# Fitting an antibody to the helical face of an Actinoplanes protein

A surface rich in alanine and glycine gives an antibody little to grip. At this site on a helix-turn-helix protein from Actinoplanes, small residues and exposed backbone lie among a few larger hydrophobic side chains and several charged ones. A binder must cover the nonpolar surface without stranding polar groups away from water.

The target sequence is: MITQRPAYDYAALGVAISKARRAAELTVEALGERSGVSRRHLIDIEQGNKKVSAGLLYAIAAGLGIDGGDLFREGYPDSARDS

The starting antibody Fv is: VH: QVQLVQSGAEVKKPGSSVKVSCKASGGTFFTPGSSWVRQAPGQGLEWMGWIDAVNGKTNYAQKFQGRVIITADESSNTAYMELNSLKSEDTAVYYCAKNLLFISFKKSKVYGYMLIIWGQGTMVTVSS VL: DIVLTQTPLSLPVSLGDQASISCRSSQSLLGSDGKTYLHWYLQKPGQSPKLLIYKASSRYSGVPDRFSGSGSGTDFTLKISRVEAEDLGVYFCSQSNPNLEFTFGAGTKLELK

Predicted starting complex, target first:
Amino acid sequence: MITQRPAYDYAALGVAISKARRAAELTVEALGERSGVSRRHLIDIEQGNKKVSAGLLYAIAAGLGIDGGDLFREGYPDSARDS
Amino acid sequence: QVQLVQSGAEVKKPGSSVKVSCKASGGTFFTPGSSWVRQAPGQGLEWMGWIDAVNGKTNYAQKFQGRVIITADESSNTAYMELNSLKSEDTAVYYCAKNLLFISFKKSKVYGYMLIIWGQGTMVTVSS
Amino acid sequence: DIVLTQTPLSLPVSLGDQASISCRSSQSLLGSDGKTYLHWYLQKPGQSPKLLIYKASSRYSGVPDRFSGSGSGTDFTLKISRVEAEDLGVYFCSQSNPNLEFTFGAGTKLELK
Repeated sequence: MITQRPAYDYAALGVAISKARRAAELTVEALGERSGVSRRHLIDIEQGNKKVSAGLLYAIAAGLGIDGGDLFREGYPDSARDS
Repeated sequence: QVQLVQSGAEVKKPGSSVKVSCKASGGTFFTPGSSWVRQAPGQGLEWMGWIDAVNGKTNYAQKFQGRVIITADESSNTAYMELNSLKSEDTAVYYCAKNLLFISFKKSKVYGYMLIIWGQGTMVTVSS
Repeated sequence: DIVLTQTPLSLPVSLGDQASISCRSSQSLLGSDGKTYLHWYLQKPGQSPKLLIYKASSRYSGVPDRFSGSGSGTDFTLKISRVEAEDLGVYFCSQSNPNLEFTFGAGTKLELK
């Protein structure tokens, strides 16, 4: 029996990025400048409309001033994230 | 890899001021901010204050309020700590350190931070 | 104001010993997010402090697994399962909360007998 591969939750990641950005009092434009991500691309990421590579996740976390691992965990499936 | 390099040792007279610089190189700038910590000879660590490099907001330890000014220049990737009205008790090694924040994603709030990278220290000696 | 009290202030050991350092906080360090913002730093002789343990029990990158942190609320412990020469120095606990001053304990000097 082939088991289904666990899916990373890019929508949950996008929400986490948006909430962290607001906690840090950054506009989307400011976070984009600090992370090297265009304003449009960051909007898509926050809405959950784009996959995010490990390198891009690291850049966003650095722009937010937080640990990349903490941010990465926010995209875990609900059961792993909430436990 | 990020490194913090501080300005050199200083000898100052009582009543004067000192301004110590801390330049970040080799990686991520002072996002979200930096702290300053001092250590008198043979003594423990004493936090002086923090600056949020994004918005320039400062938070100073009560002991130093009114005497310390912490600033950051994003274009040069450098933070500064200025301590005024120096006394012999201010003789210490002064460290800069890069902050890393802890954020509650659910509540959208900052709840803490840690000092992940430290400069080499700057000895400031205050004597007549 | 939060006061961090470390015991002992001096801890003589032989290499290979297990070491245990205590940090007691005057107030609970449990955040409203359910996490504890208590950290440990090591300052080796002649060096800057370095982060060792964060959020009570998490080892920072590159920290050997012989170091472990535990505790919650007001009582915290740093343990070294087998002391090596490179572990000698002064250990500081610290707490951080953006609504409160960042504070350090007085330090525990780990030194050879």

HC and LC mark the antibody's heavy and light chains, and numbering runs sequentially along each chain. All structures and binding effects here are computed from models, not measured. Each variant is made from, and compared with, the best design so far, called the reference.

At the start, CDR-H3 lays HC Leu100, Ile103 and Phe105 around target Ile66, while HC Leu101 makes a backbone hydrogen bond with target Gly65. HC Asn55 hydrogen-bonds to target Glu25, and HC Thr31 and framework HC Glu74 engage target Arg34.

## 1. HC Leu100 to Ser and Ile103 to Phe

With these two CDR-H3 swaps, predicted affinity decreases sharply. In the reference, HC Leu100 covers target Gly65, Ile66 and Asp67, and HC Ile103 sits against target Ala20, Ala23 and Ile66. The variant cannot be placed reliably, so its contacts are unknown. Shrinking one hydrophobic side chain while enlarging another plausibly spoils the fit.

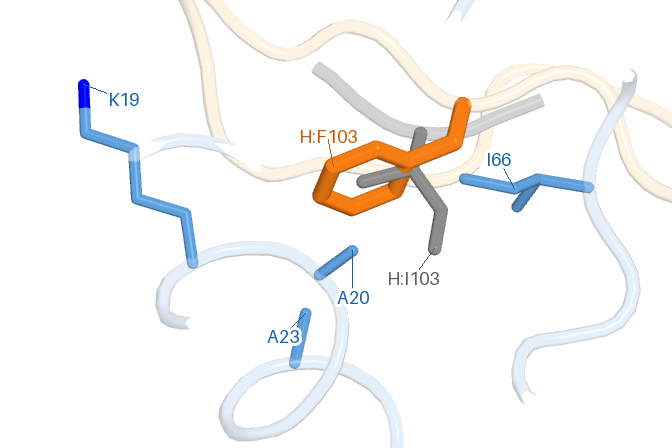
HC Ile103 to Phe, with the old side chain gray, the new one orange, and target Lys19, Ala20, Ala23 and Ile66 blue. Here and below, any dashes link polar atoms that lie close in one sampled model; the discussion ignores those that don't recur across predictions.

## 2. HC Phe30 to Lys and Met114 to Ala

This variant is predicted to bind more tightly. Neither old side chain holds the target steadily. HC Lys30 in CDR-H1 now grazes target Arg34, while HC Ala114 in CDR-H3 makes no lasting contact. Elsewhere, HC Phe29 settles onto target Ala62 and HC Leu101 onto target Gly65, while HC Thr31 loses its hydrogen bond to target Arg34. The benefit may therefore come from reseating the loops. Both swaps are kept.

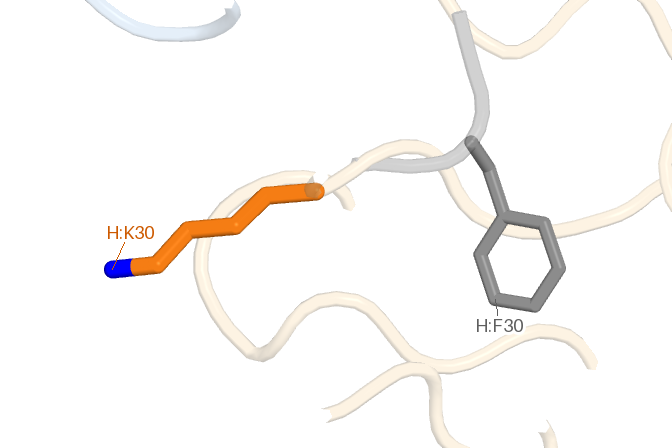
HC Phe30 to Lys, with the old binder laid onto the new pose and no target residue close enough to draw.

## 3. HC Tyr111 to Met

Predicted affinity increases with this single CDR-H3 swap, which enters the reference. Neither tyrosine nor methionine touches the target consistently, so the contacts do not explain the gain.

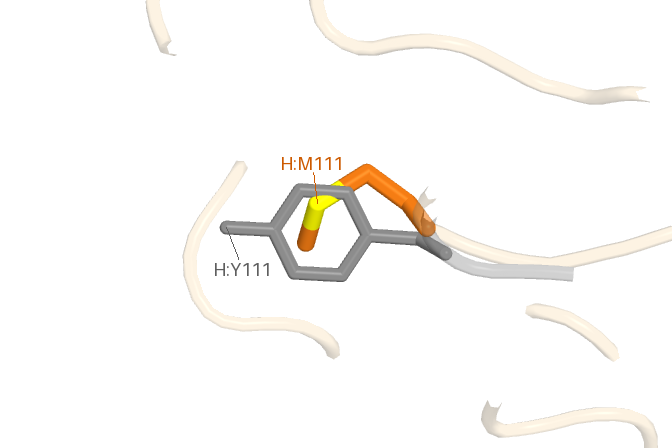
HC Tyr111 to Met, with no target residue near enough to show.

## 4. HC Thr31 to Asp, Asn99 to Leu, Ser108 to Pro and Val110 to Ile

Together these swaps are expected to hurt, and the reference stands. HC Asp31 gains a salt bridge with target Arg34, HC Ile110 meets target Ala23 more fully than valine does, and HC position 99 still only brushes target Gly65. HC Pro108 stays against target Lys19 but loses serine's hydrogen bond to its backbone. Proline cannot donate that bond and also restricts the loop, which may outweigh the new contacts, though no swap is isolated.

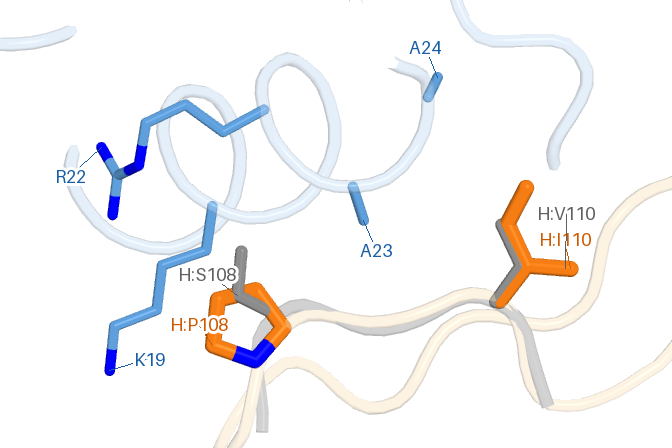
HC Ser108 to Pro and Val110 to Ile beside target Lys19, Arg22, Ala23 and Ala24.

## 5. HC Lys109 to Gly and LC Asp33 to His

The pair is predicted to bind far more weakly and is dropped. HC position 109 skims target Ala23 before and after, and LC position 33 in CDR-L1 has no stable contact either way. However, HC Phe105 leaves target Ala20 and gains a backbone hydrogen bond to target Lys19. A flexible glycine might let CDR-H3 slip, but the LC swap could also contribute.

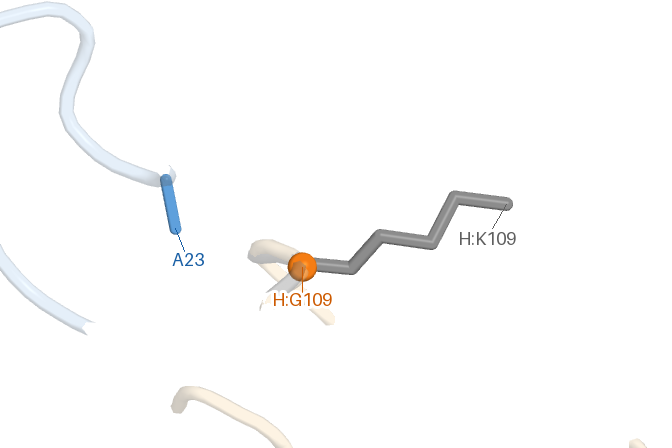
HC Lys109 to Gly next to target Ala23.

## 6. HC Leu100 to Asn and Lys106 to Trp

Here predicted affinity decreases steeply, so neither swap is kept. In the reference, HC Leu100 rests on target Ile66 and Asp67, whereas HC Lys106 hardly reaches target Lys19. No dependable pose emerges for the variant. As in variant 1, a polar residue replaces the leucine, suggesting that nonpolar cover matters here, although both cases include a second swap.

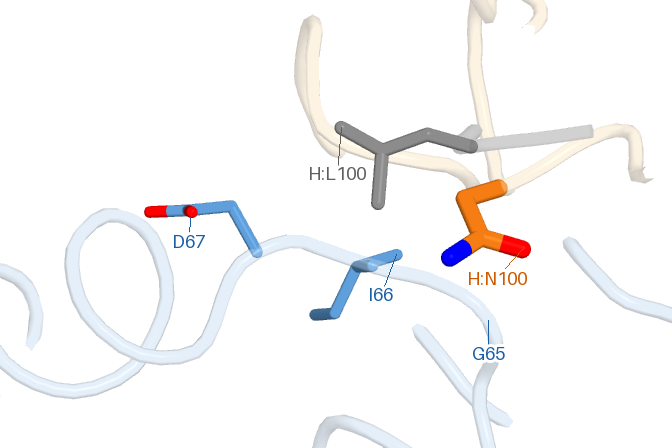
HC Leu100 to Asn, with the variant laid onto the earlier design's pose, beside target Gly65, Ile66 and Asp67.

## 7. HC Thr31 to Ser

This swap leaves predicted affinity about the same, and threonine stays. Both side chains only graze target Arg34, so threonine's extra methyl group appears to add little.

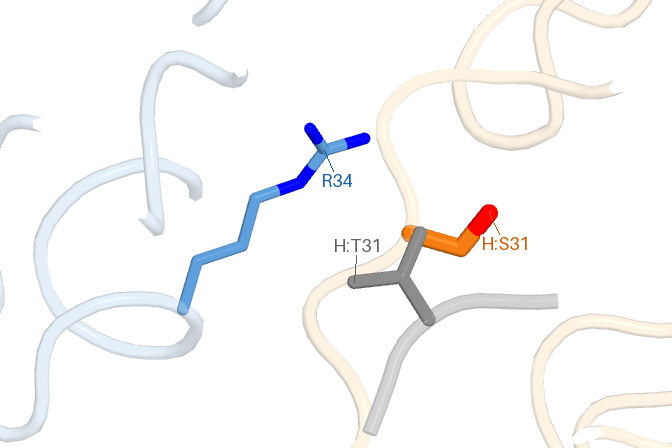
HC Thr31 to Ser near target Arg34.

## 8. HC Asp52 to Asn and Ala53 to Ser

These CDR-H2 swaps are expected to help, and both are carried forward. HC Asp52 scarcely meets target Ala24, but asparagine hydrogen-bonds to its backbone. That makes chemical sense, since an amide can donate to a backbone carbonyl and a carboxylate cannot. HC position 53 remains in marginal contact with target Arg34, so the new bond is a plausible, though unisolated, explanation.

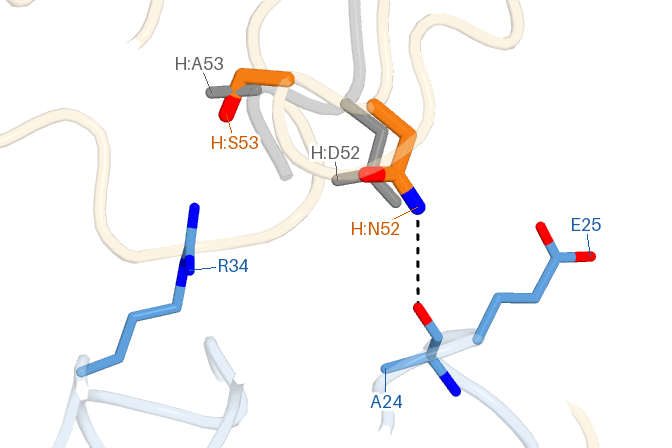
HC Asp52 to Asn and Ala53 to Ser with target Ala24, Glu25 and Arg34.

## 9. HC Phe29 to Tyr, Phe105 to Ile, Ser108 to Glu and Lys109 to Leu

Much weaker binding is predicted for this set, which is discarded. HC Phe105 spans target Ala16, Ala20, Ile66, Asp70, Leu71 and Glu74. Isoleucine reaches only target Ala16, Lys19 and Glu74, with a backbone hydrogen bond to the last. HC Glu108 gives up serine's hold on target Lys19, and HC Ile103 and Val110 lose target Ala20 and Ala23, respectively. HC positions 29 and 109 remain peripheral. The likely cost is this broad loss of CDR-H3 packing.

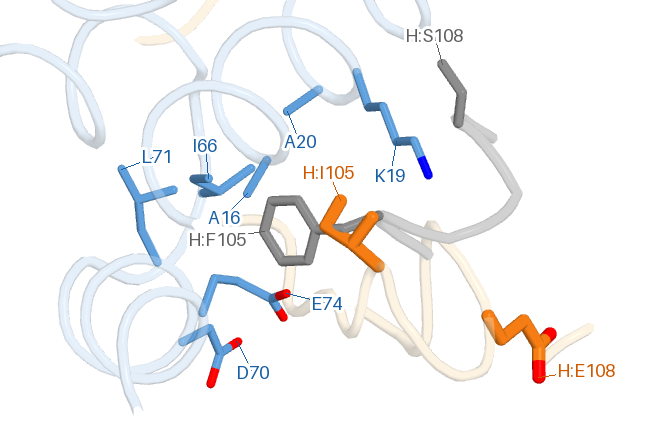
HC Phe105 to Ile and Ser108 to Glu among target Ala16, Lys19, Ala20, Ile66, Asp70, Leu71 and Glu74.

## 10. HC Asn55 to Thr and Ile103 to Phe

Predicted affinity decreases, leaving the reference in place. HC Thr55 touches target Glu25 without asparagine's hydrogen bond. HC Phe103 keeps target Ala20 and Ala23 but trades target Ile66 for Lys19. HC Phe105 shifts as in variant 5, HC Asn52 loses its bond to target Ala24, and HC Val54 leaves target Arg34. The new ring may be too bulky for isoleucine's niche, though the CDR-H2 losses could matter too.

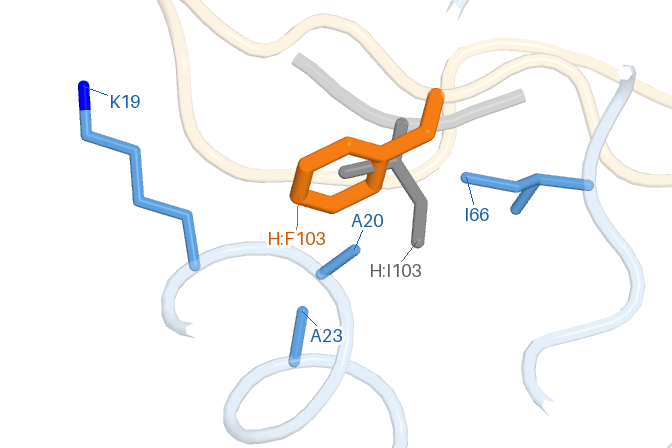
HC Ile103 to Phe against target Lys19, Ala20, Ala23 and Ile66.

## 11. HC Ser53 to Thr and Ser108 to Gly

The combination is expected to be roughly neutral and is not adopted. HC Thr53 turns a faint contact with target Arg34 into a hydrogen bond. HC Gly108 loses the bond to target Lys19 and merely skims it and target Ala23. The gain and loss may cancel, or both may be small.

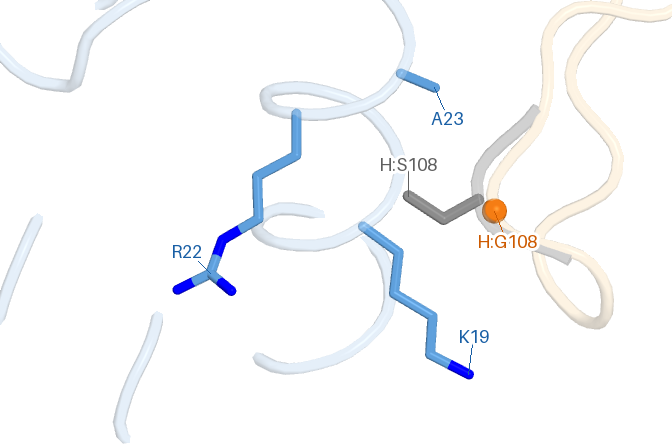
HC Ser108 to Gly beside target Lys19, Arg22 and Ala23.

## 12. HC Lys30 to Gln

Predicted binding is essentially unchanged, so lysine remains. In the current reference, HC Lys30 lies against target Arg34 and makes a backbone hydrogen bond to it. Glutamine keeps only the packing, suggesting that neither that bond nor the positive charge is essential.

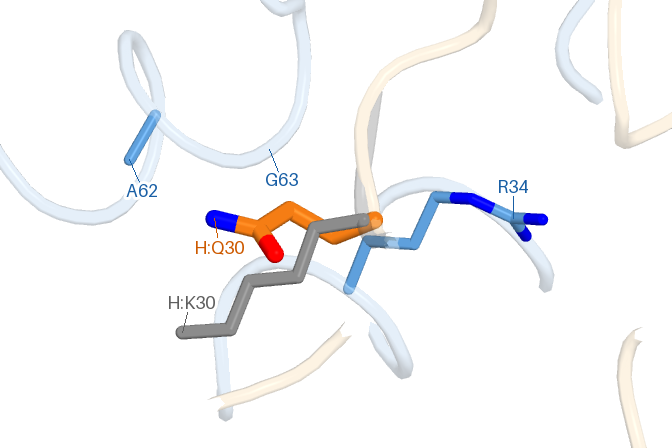
HC Lys30 to Gln with target Arg34, Ala62 and Gly63.

## 13. LC Ser58 to Asn

This CDR-L2 swap makes no appreciable difference to predicted affinity and is left out. Neither residue has a persistent target contact, which fits the result.

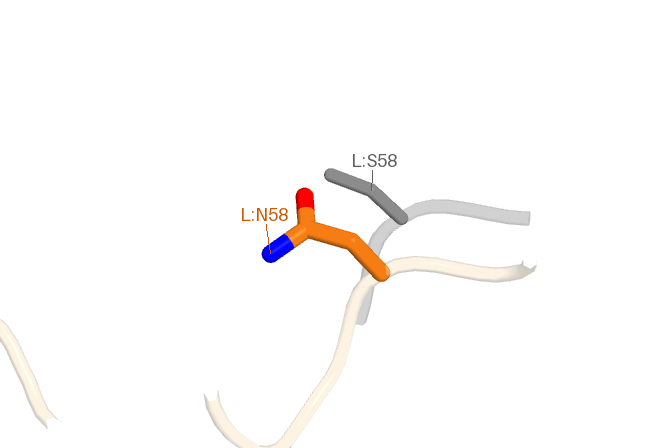
LC Ser58 to Asn, with no target residue within drawing range.

## 14. HC Asn52 to Asp and Ile103 to Phe, LC Thr36 to Ser and Phe102 to Ile

The variant is predicted to bind more weakly and is set aside. Restoring HC Asp52 removes the hydrogen bond to target Ala24. HC Phe103 again exchanges target Ile66 for Lys19, HC Phe105 again leaves target Ala20, and HC Ser108 loses target Lys19. Neither LC position engages the target steadily, before or after. The repeated rearrangement supports the inference that a ring at HC position 103 displaces its neighbors.

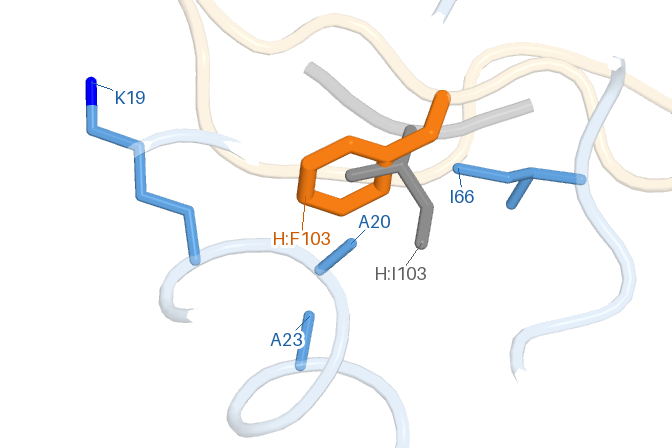
HC Ile103 to Phe alongside target Lys19, Ala20, Ala23 and Ile66.

## 15. HC Asn55 to Ser and Val110 to Ile, LC Tyr60 to Ala and Glu101 to Pro

Predicted affinity increases, and all four swaps are kept. HC Ser55 preserves the hydrogen bond to target Glu25 and adds packing against it, while HC Ile110 covers target Ala23 as valine does. Neither LC position has a steady contact in either design. Elsewhere, HC Phe29 gains target Gly65, HC Pro32 gains target Leu26, and the backbones of HC Lys30 and target Ala62 hydrogen-bond, although HC Val54 leaves target Arg34. The shorter serine may let the loops sit closer, but the credit belongs to the set.

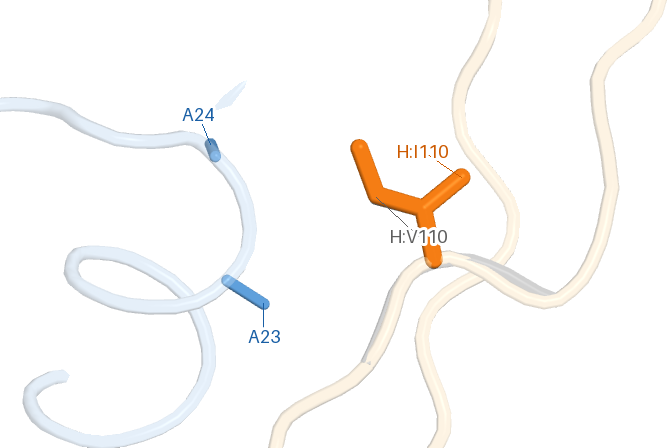
HC Val110 to Ile beside target Ala23 and Ala24.

## What this target asks of a binder

Variant 15 is the best design overall and is predicted to bind far more tightly than the start. It combines the swaps of variants 2, 3, 8 and 15.

Its sequence is: VH: QVQLVQSGAEVKKPGSSVKVSCKASGGTFKTPGSSWVRQAPGQGLEWMGWINSVSGKTNYAQKFQGRVIITADESSNTAYMELNSLKSEDTAVYYCAKNLLFISFKKSKIMGYALIIWGQGTMVTVSS VL: DIVLTQTPLSLPVSLGDQASISCRSSQSLLGSDGKTYLHWYLQKPGQSPKLLIYKASSRASGVPDRFSGSGSGTDFTLKISRVEAEDLGVYFCSQSNPNLPFTFGAGTKLELK

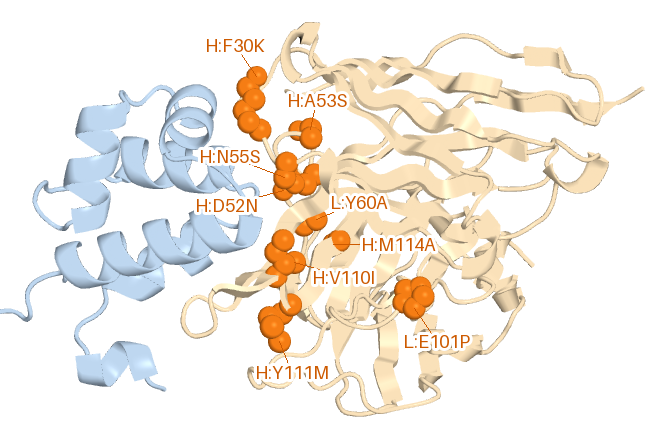
The final complex, with the target pale blue, the binder pale orange and side chains that differ from the start as orange spheres.

The predictions favor a hydrophobic CDR-H3 of specific shape: HC Leu100 on target Ile66, branched HC Ile103 across target Ala20, Ala23 and Ile66, and aromatic HC Phe105 reaching between the helices bearing target Ala20 and Leu71. HC Leu101 pairs its backbone with target Gly65, and an aliphatic residue at HC position 110 covers target Ala23.

Around that core, they favor compact hydrogen-bond donors: HC Asn52 and Ser108 for exposed target backbone, HC Ser55 for target Glu25 and HC Ser53 for target Arg34. CDR-H1 adds packing and backbone bonds, and tolerates HC Gln30 or Ser31. The final model also has salt bridges from HC Lys57, HC Glu74 and LC Lys55 to target Glu25, Arg34 and Asp70, respectively, though no swap tests these antibody residues.

The predictions disfavor polar residues at HC position 100, phenylalanine at 103, loss of the ring at 105, proline or glutamate at 108, and glycine or leucine at 109, each seen only alongside other swaps. Above all, they favor changes around the edge that leave the CDR-H3 packing intact.